# Side-chain swaps in a minibinder against a BlaI/MecI/CopY family regulator

The starting design is a helical minibinder of 86 residues, modelled against a BlaI/MecI/CopY family transcriptional regulator from Actinomycetes. All structures and binding changes described here are computed, not measured.

Target sequence: MSSPPEEPSTPDRGDRRAPGALEKQVWSVLLAAERPLTTGEVRDQLNAQGPPLAYTTVVTILGRLYAKGLLTRTLDGRAHRYAPASTPEGMAASRMHQALAGEGDHAAVLASFVSDLSDTDEALLRRLLGGNG

Starting design: SNYLSIDEILEILDELGEDPIYDKLAEGKKTGDKELMKKGLNDALDYFKELEKFLKKDGPADDPEENEKEMKQRIESVKKLIKEAQ

Predicted complex (target, then binder):
């Protein structure tokens, strides 16, 4: 015996999208693509599956996902191409790159970051950046 | 030349998940509350202006002209709705 037999009805949200629904759709399109996509390609896929979305709406959602560290992007000519971050470590790395890219003084940001490293993390970073012998 | 209706603005806000702005406008429309409608429209205008600035500055769009045209349409449509909400 696990649950009460009866609960009050939960009100419907009506025709509202579930929270984050479009973000999940964009994420799913990018996961399924097997290659990085431009904004226009993402929009084309979404519009083939549902009601038409404005170009600017798709740009906005991609920008949010990128800022959250859930996507990587590369510049291909004049257009960015987006792909999902492939691992939790890759997602974390993407957020770190975004934090640095948003600051004008990279040296000051990096100095502050390094000064706060634990001894373990400092040793690891030195090993990873280690020069030629 | 084409202005977006209040229902089209609501759909955009729903797509973008801007629930506080959406809720004000939807309630204002439903109840005929002109002050709530004005507040919601001003919030939408402020949001779209900030979004326009973000997309111009950090816009990764592969079609900047289409992006600019669509943002201008959204902003001008909300301005028109504000005038009509007198």

Acidic residues on binder helices 1 and 2 pair with R13, R16 and R17 in a target loop. Binder L16, Y47 and L51 meet the target helix carrying T57, T60 and R64. Binder helix 4 and the loop before it gather around target Y55 and T56.

## The binder loops

The first candidate, G17D, replaces a loop glycine that has no lasting contact with the target. The swap is predicted to be advantageous. The aspartate forms a salt bridge with target R13, rests against P19 and hydrogen-bonds to the G20 backbone, probably anchoring this basic target loop. This becomes the working design, on which subsequent candidates are built and against which they are compared.

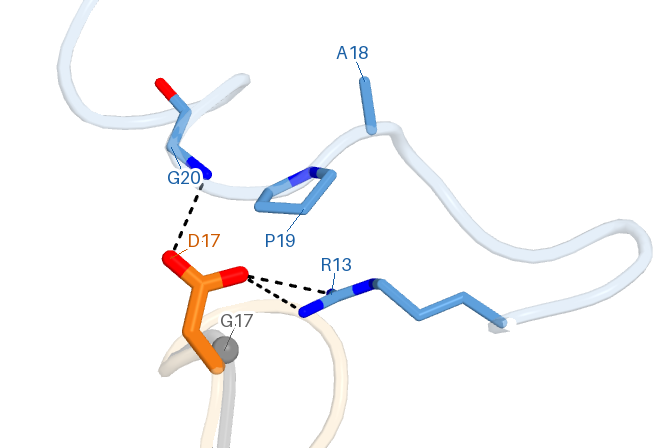
G17D beside target R13, P19 and G20, with the old residue in gray, the new one in orange and the target in blue. Only one of the repeated predictions is pictured each time, with dashes for its possible hydrogen bonds; only those that persist from model to model count as bonds in the text.

D63T alters a loop residue that lies against target Y55 and hydrogen-bonds to it through the binder backbone. The predicted loss is large, and D63 stays. Threonine hardly reaches the tyrosine, perhaps because its branched side chain disfavors the loop shape needed there.

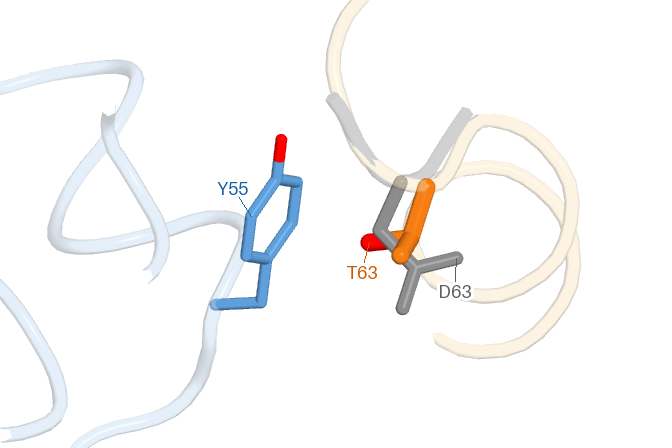
D63T beside target Y55.

P60D replaces a loop proline resting on target H80. It is predicted to be tolerated but is not kept. The aspartate only grazes H80 and its surroundings, suggesting that the proline contact is dispensable.

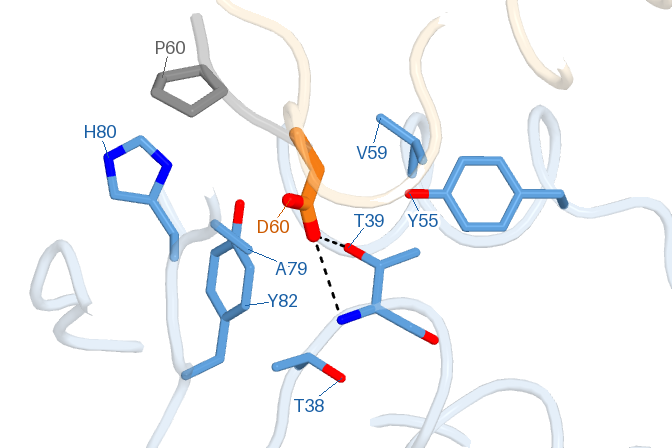
P60D among target T39, V59, A79, H80 and Y82.

## Binder helices 4 and 1

In helix 4, R74F replaces an arginine that touches target T56 and hydrogen-bonds to T57. The candidate is predicted to bind more tightly and becomes the working design. Phenylalanine keeps the T56 contact without the hydrogen bond, while binder L16 regains contact with target T57. Nonpolar packing may help, as may removing a positive charge near an arginine-rich target.

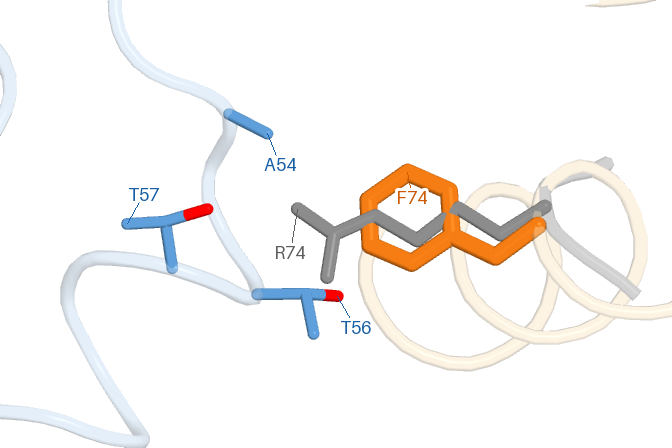
R74F beside target A54, T56 and T57.

I12Q changes a helix 1 residue in marginal contact with target T57. The predicted effect is strongly negative, so I12 remains. Glutamine gains a hydrogen bond to T57, but binder L16 loses its contact with target I61. The isoleucine may support the binder's own packing in a way a polar side chain cannot.

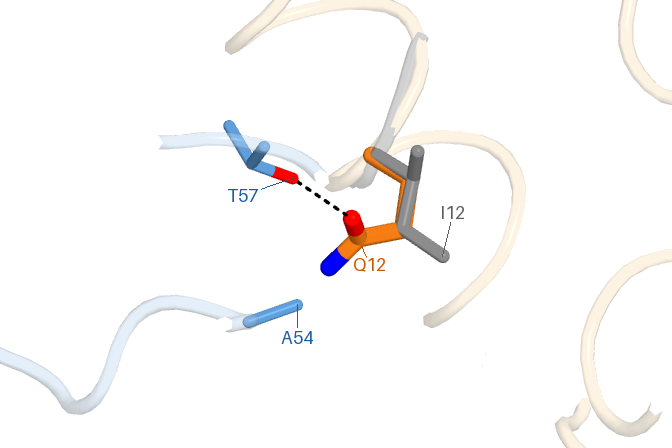
I12Q near target A54 and T57.

E11D shortens a side chain that only brushes target R17 in the working design. Predicted binding is essentially unchanged, and the swap is set aside. The aspartate has no persistent target contact, consistent with a peripheral position.

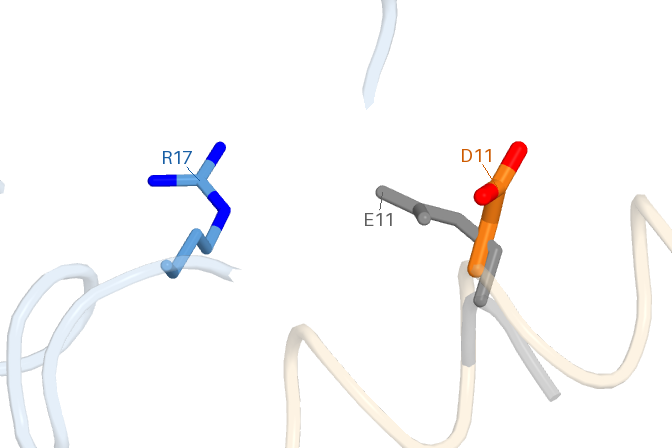
E11D near target R17.

## Binder helix 3 and the loops

L55H/D58I replaces a leucine lying against target V59 and an aspartate paired with target R73. The result is a predicted gain, and both swaps enter the working design. Histidine hydrogen-bonds to target T56 and T60 while still touching V59. Isoleucine covers target G63, and its backbone hydrogen-bonds to R73. Binder F54 also settles against target G63 and R64. A polar ring plausibly suits the threonine hydroxyls, and a nonpolar side chain the open surface at glycine, but neither swap is tested alone.

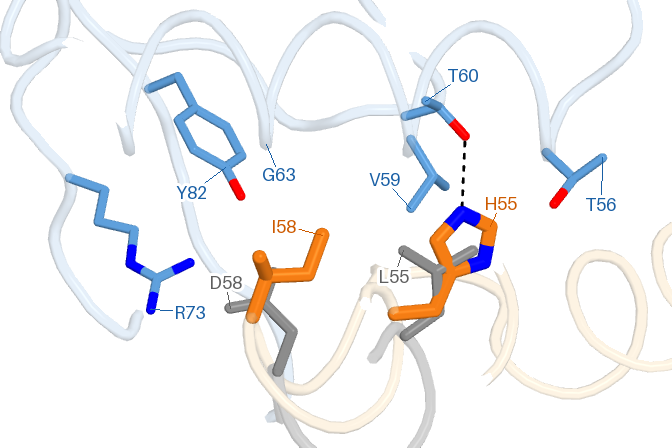
L55H/D58I facing target T56, V59, T60, G63 and R73.

F54W/A61G enlarges the ring on target G63 and R64 and removes a methyl group next to target Y55. The pair is predicted to be neutral and is not retained. Tryptophan additionally reaches target T60, whereas glycine largely lets go of Y55. The effects may cancel, or both may be small.

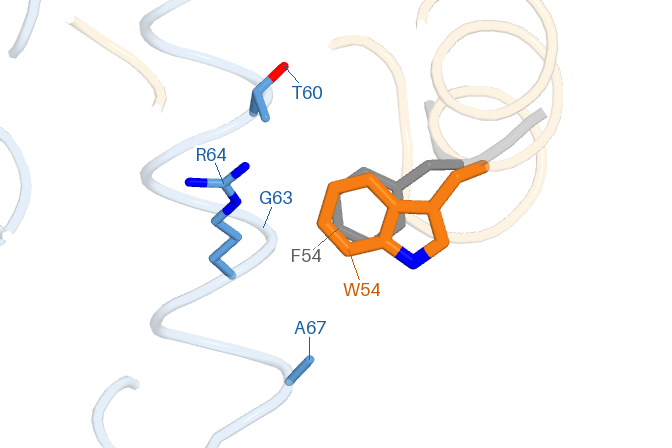
F54W against target T60, G63 and R64.

D17Q/P60L changes the aspartate engaging target R13, P19 and G20, along with the proline, which now contacts target R78 and H80. This candidate is predicted to bind more weakly and is dropped. Glutamine keeps only the G20 hydrogen bond, and leucine lies at a different site, among target L62, G63, R73 and Y82. The lost charge pair, the shifted loop or both could be responsible.

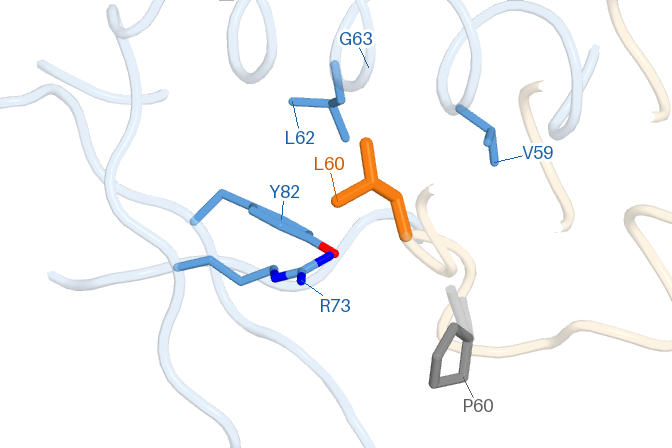
P60L near target L62, G63, R73 and Y82, with the old binder superimposed on the new pose.

D19E/P60G lengthens an acid paired with target R13 and R16 and removes the same proline from R78 and H80. The predicted effect is negligible, and the working design stands. Glutamate preserves both salt bridges, while glycine makes only glancing contacts. Proline again appears unnecessary.

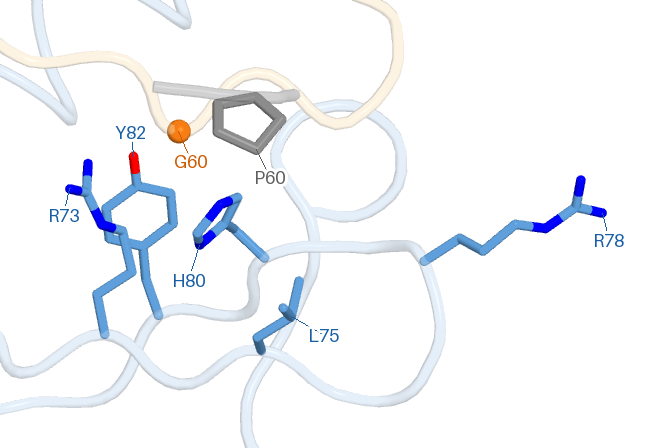
P60G near target R73, R78, H80 and Y82.

## Along the target helix from Y55 to R64

E15Y/A61F replaces a glutamate that pairs with target R17 and touches L53, plus the alanine beside target Y55. Both together are predicted to be tolerated, and neither is adopted. Tyrosine hydrogen-bonds to target R17 and contacts L22 and L53, while phenylalanine meets Y55 and V59. Losses elsewhere, including packing on target R64, may offset the added surface.

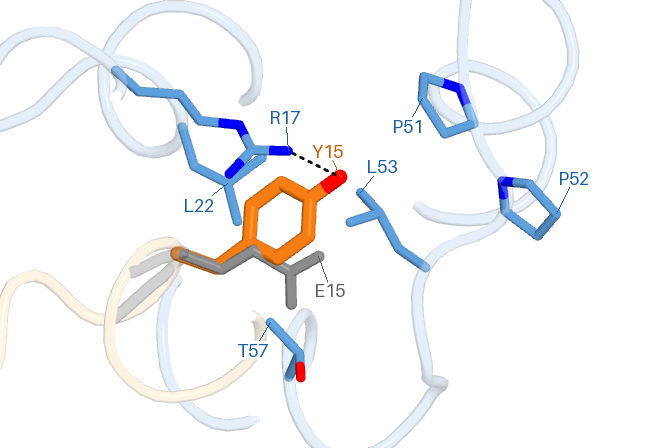
E15Y among target R17, L22 and L53.

Y47F/V78A removes a hydroxyl bonded to target R64 and trims a valine with no stable target contact. Predicted binding stays level, so the pair is left out. Phenylalanine scarcely meets R64 and alanine remains off the interface, suggesting that this hydrogen bond contributes little.

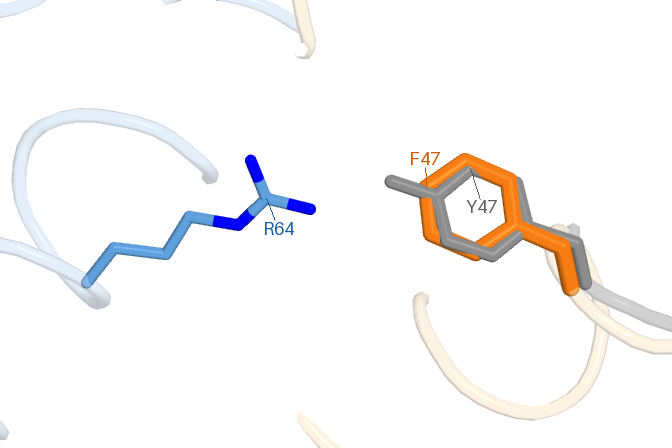
Y47F beside target R64.

D62V replaces a loop aspartate that hydrogen-bonds to target T38, Y55 and the G40 backbone. The swap is predicted to be damaging, and D62 is retained. Valine lies against target Y55 and V59, and the neighboring loop contacts rearrange. Nonpolar packing apparently cannot make up for the lost polar network.

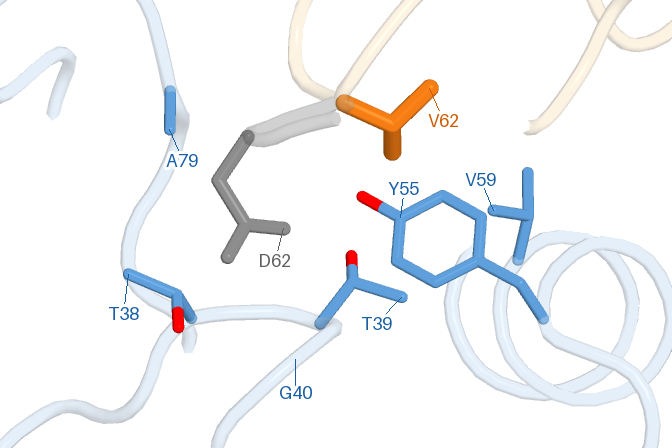
D62V among target T38, G40, Y55 and V59.

L16Q changes a leucine nestled among target T57, T60, I61 and R64. Little change in binding is predicted, and leucine stays. Glutamine packs less widely but keeps the backbone hydrogen bond to R64, and both it and binder E15 hydrogen-bond to target T57. These polar contacts may compensate.

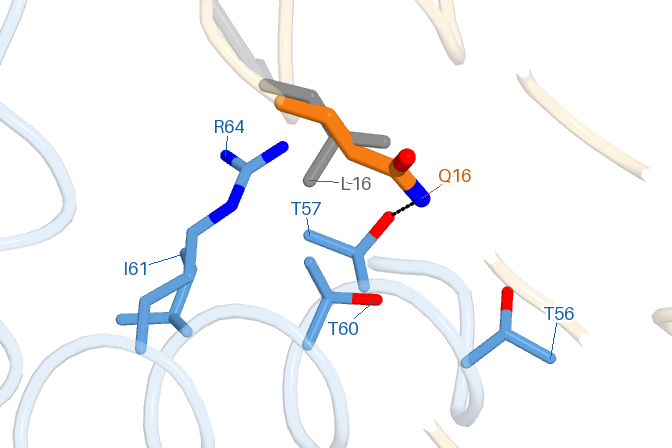
L16Q facing target T57, T60, I61 and R64.

F54W, now on its own, replaces the phenylalanine over target G63 and R64. It is predicted to be tolerated and is not carried forward. Tryptophan again adds target T60, but binder I58 loses contact with target G63. The larger ring seems to redistribute packing without improving it.

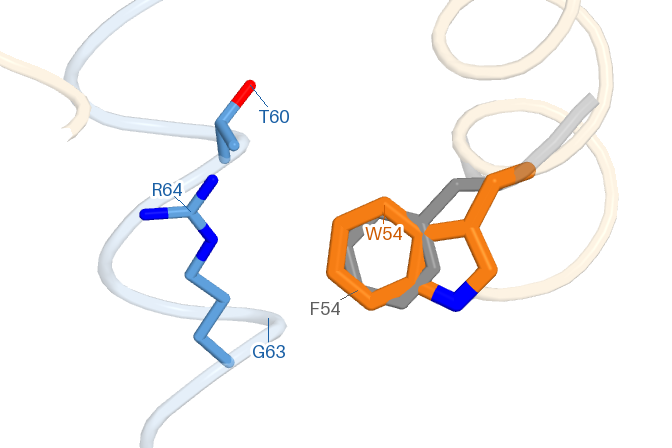
F54W beside target T60, G63 and R64.

M71H alters a helix 4 residue that now only skims target T56. The predicted effect is neutral, and methionine remains. Histidine makes equally little contact, which probably explains the indifference.

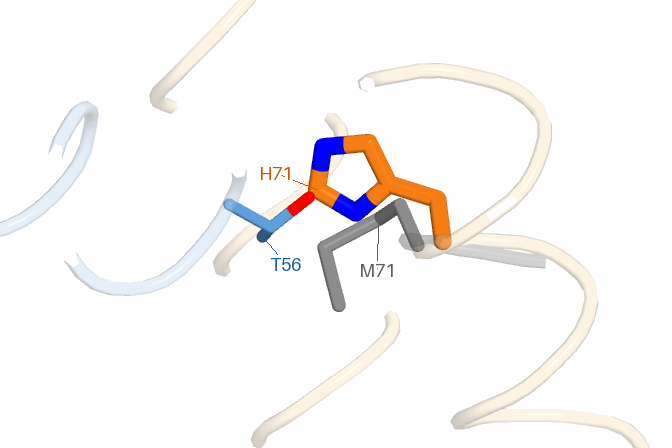
M71H near target T56.

E15Q removes the charge from the glutamate contacting target R17 and L53. Neither a gain nor a loss is predicted, and the working design is unchanged. Glutamine keeps only the L53 contact, so the salt bridge appears expendable.

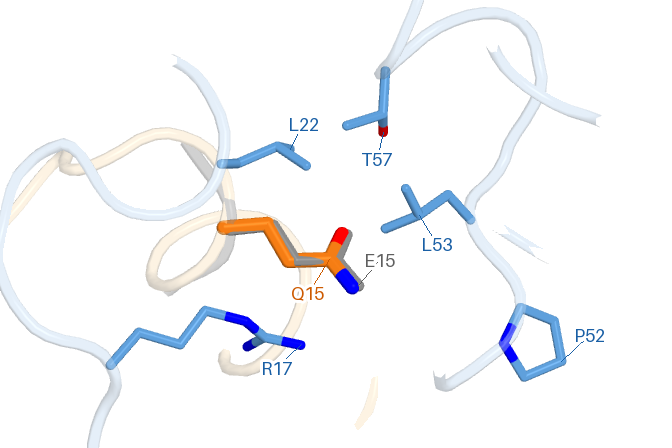
E15Q near target R17 and L53.

## The resulting interface

The best design overall is G17D/L55H/D58I/R74F. It is predicted to bind far more tightly than the starting design, and its interface is modelled with confidence.

Final design: SNYLSIDEILEILDELDEDPIYDKLAEGKKTGDKELMKKGLNDALDYFKELEKFHKKIGPADDPEENEKEMKQFIESVKKLIKEAQ

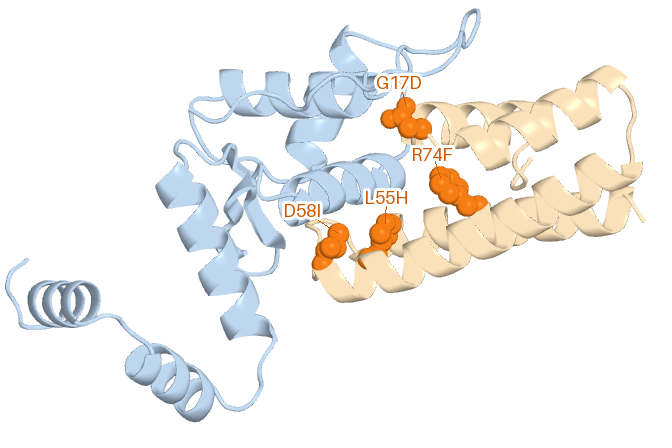
The whole final complex, with the target in pale blue, the binder in pale orange and the side chains that differ from the start as orange spheres.

The predictions favor an acidic binder surface facing the target's arginine-rich loop, with aspartate at binder position 17 joining D14, D19 and D23. Along the target helix, they favor binder H55 and I58 as a pair, offering hydrogen bonds to the threonines and nonpolar cover for target G63. At binder position 74, beside target T56, they prefer phenylalanine to arginine.

They also favor keeping binder D62 and D63 around target Y55, and the hydrophobic I12 despite its slight direct contact. The swaps to avoid are I12Q and D63T above all, followed by D62V and the D17Q/P60L combination. Binder positions 11, 15, 16, 19, 47, 54, 61, 71 and 78 accept the swaps tried, some only tested in pairs, and position 60 accepts aspartate or, alongside D19E, glycine. Extra aromatic bulk at binder positions 15, 54 and 61 reaches more of the target but brings no predicted gain.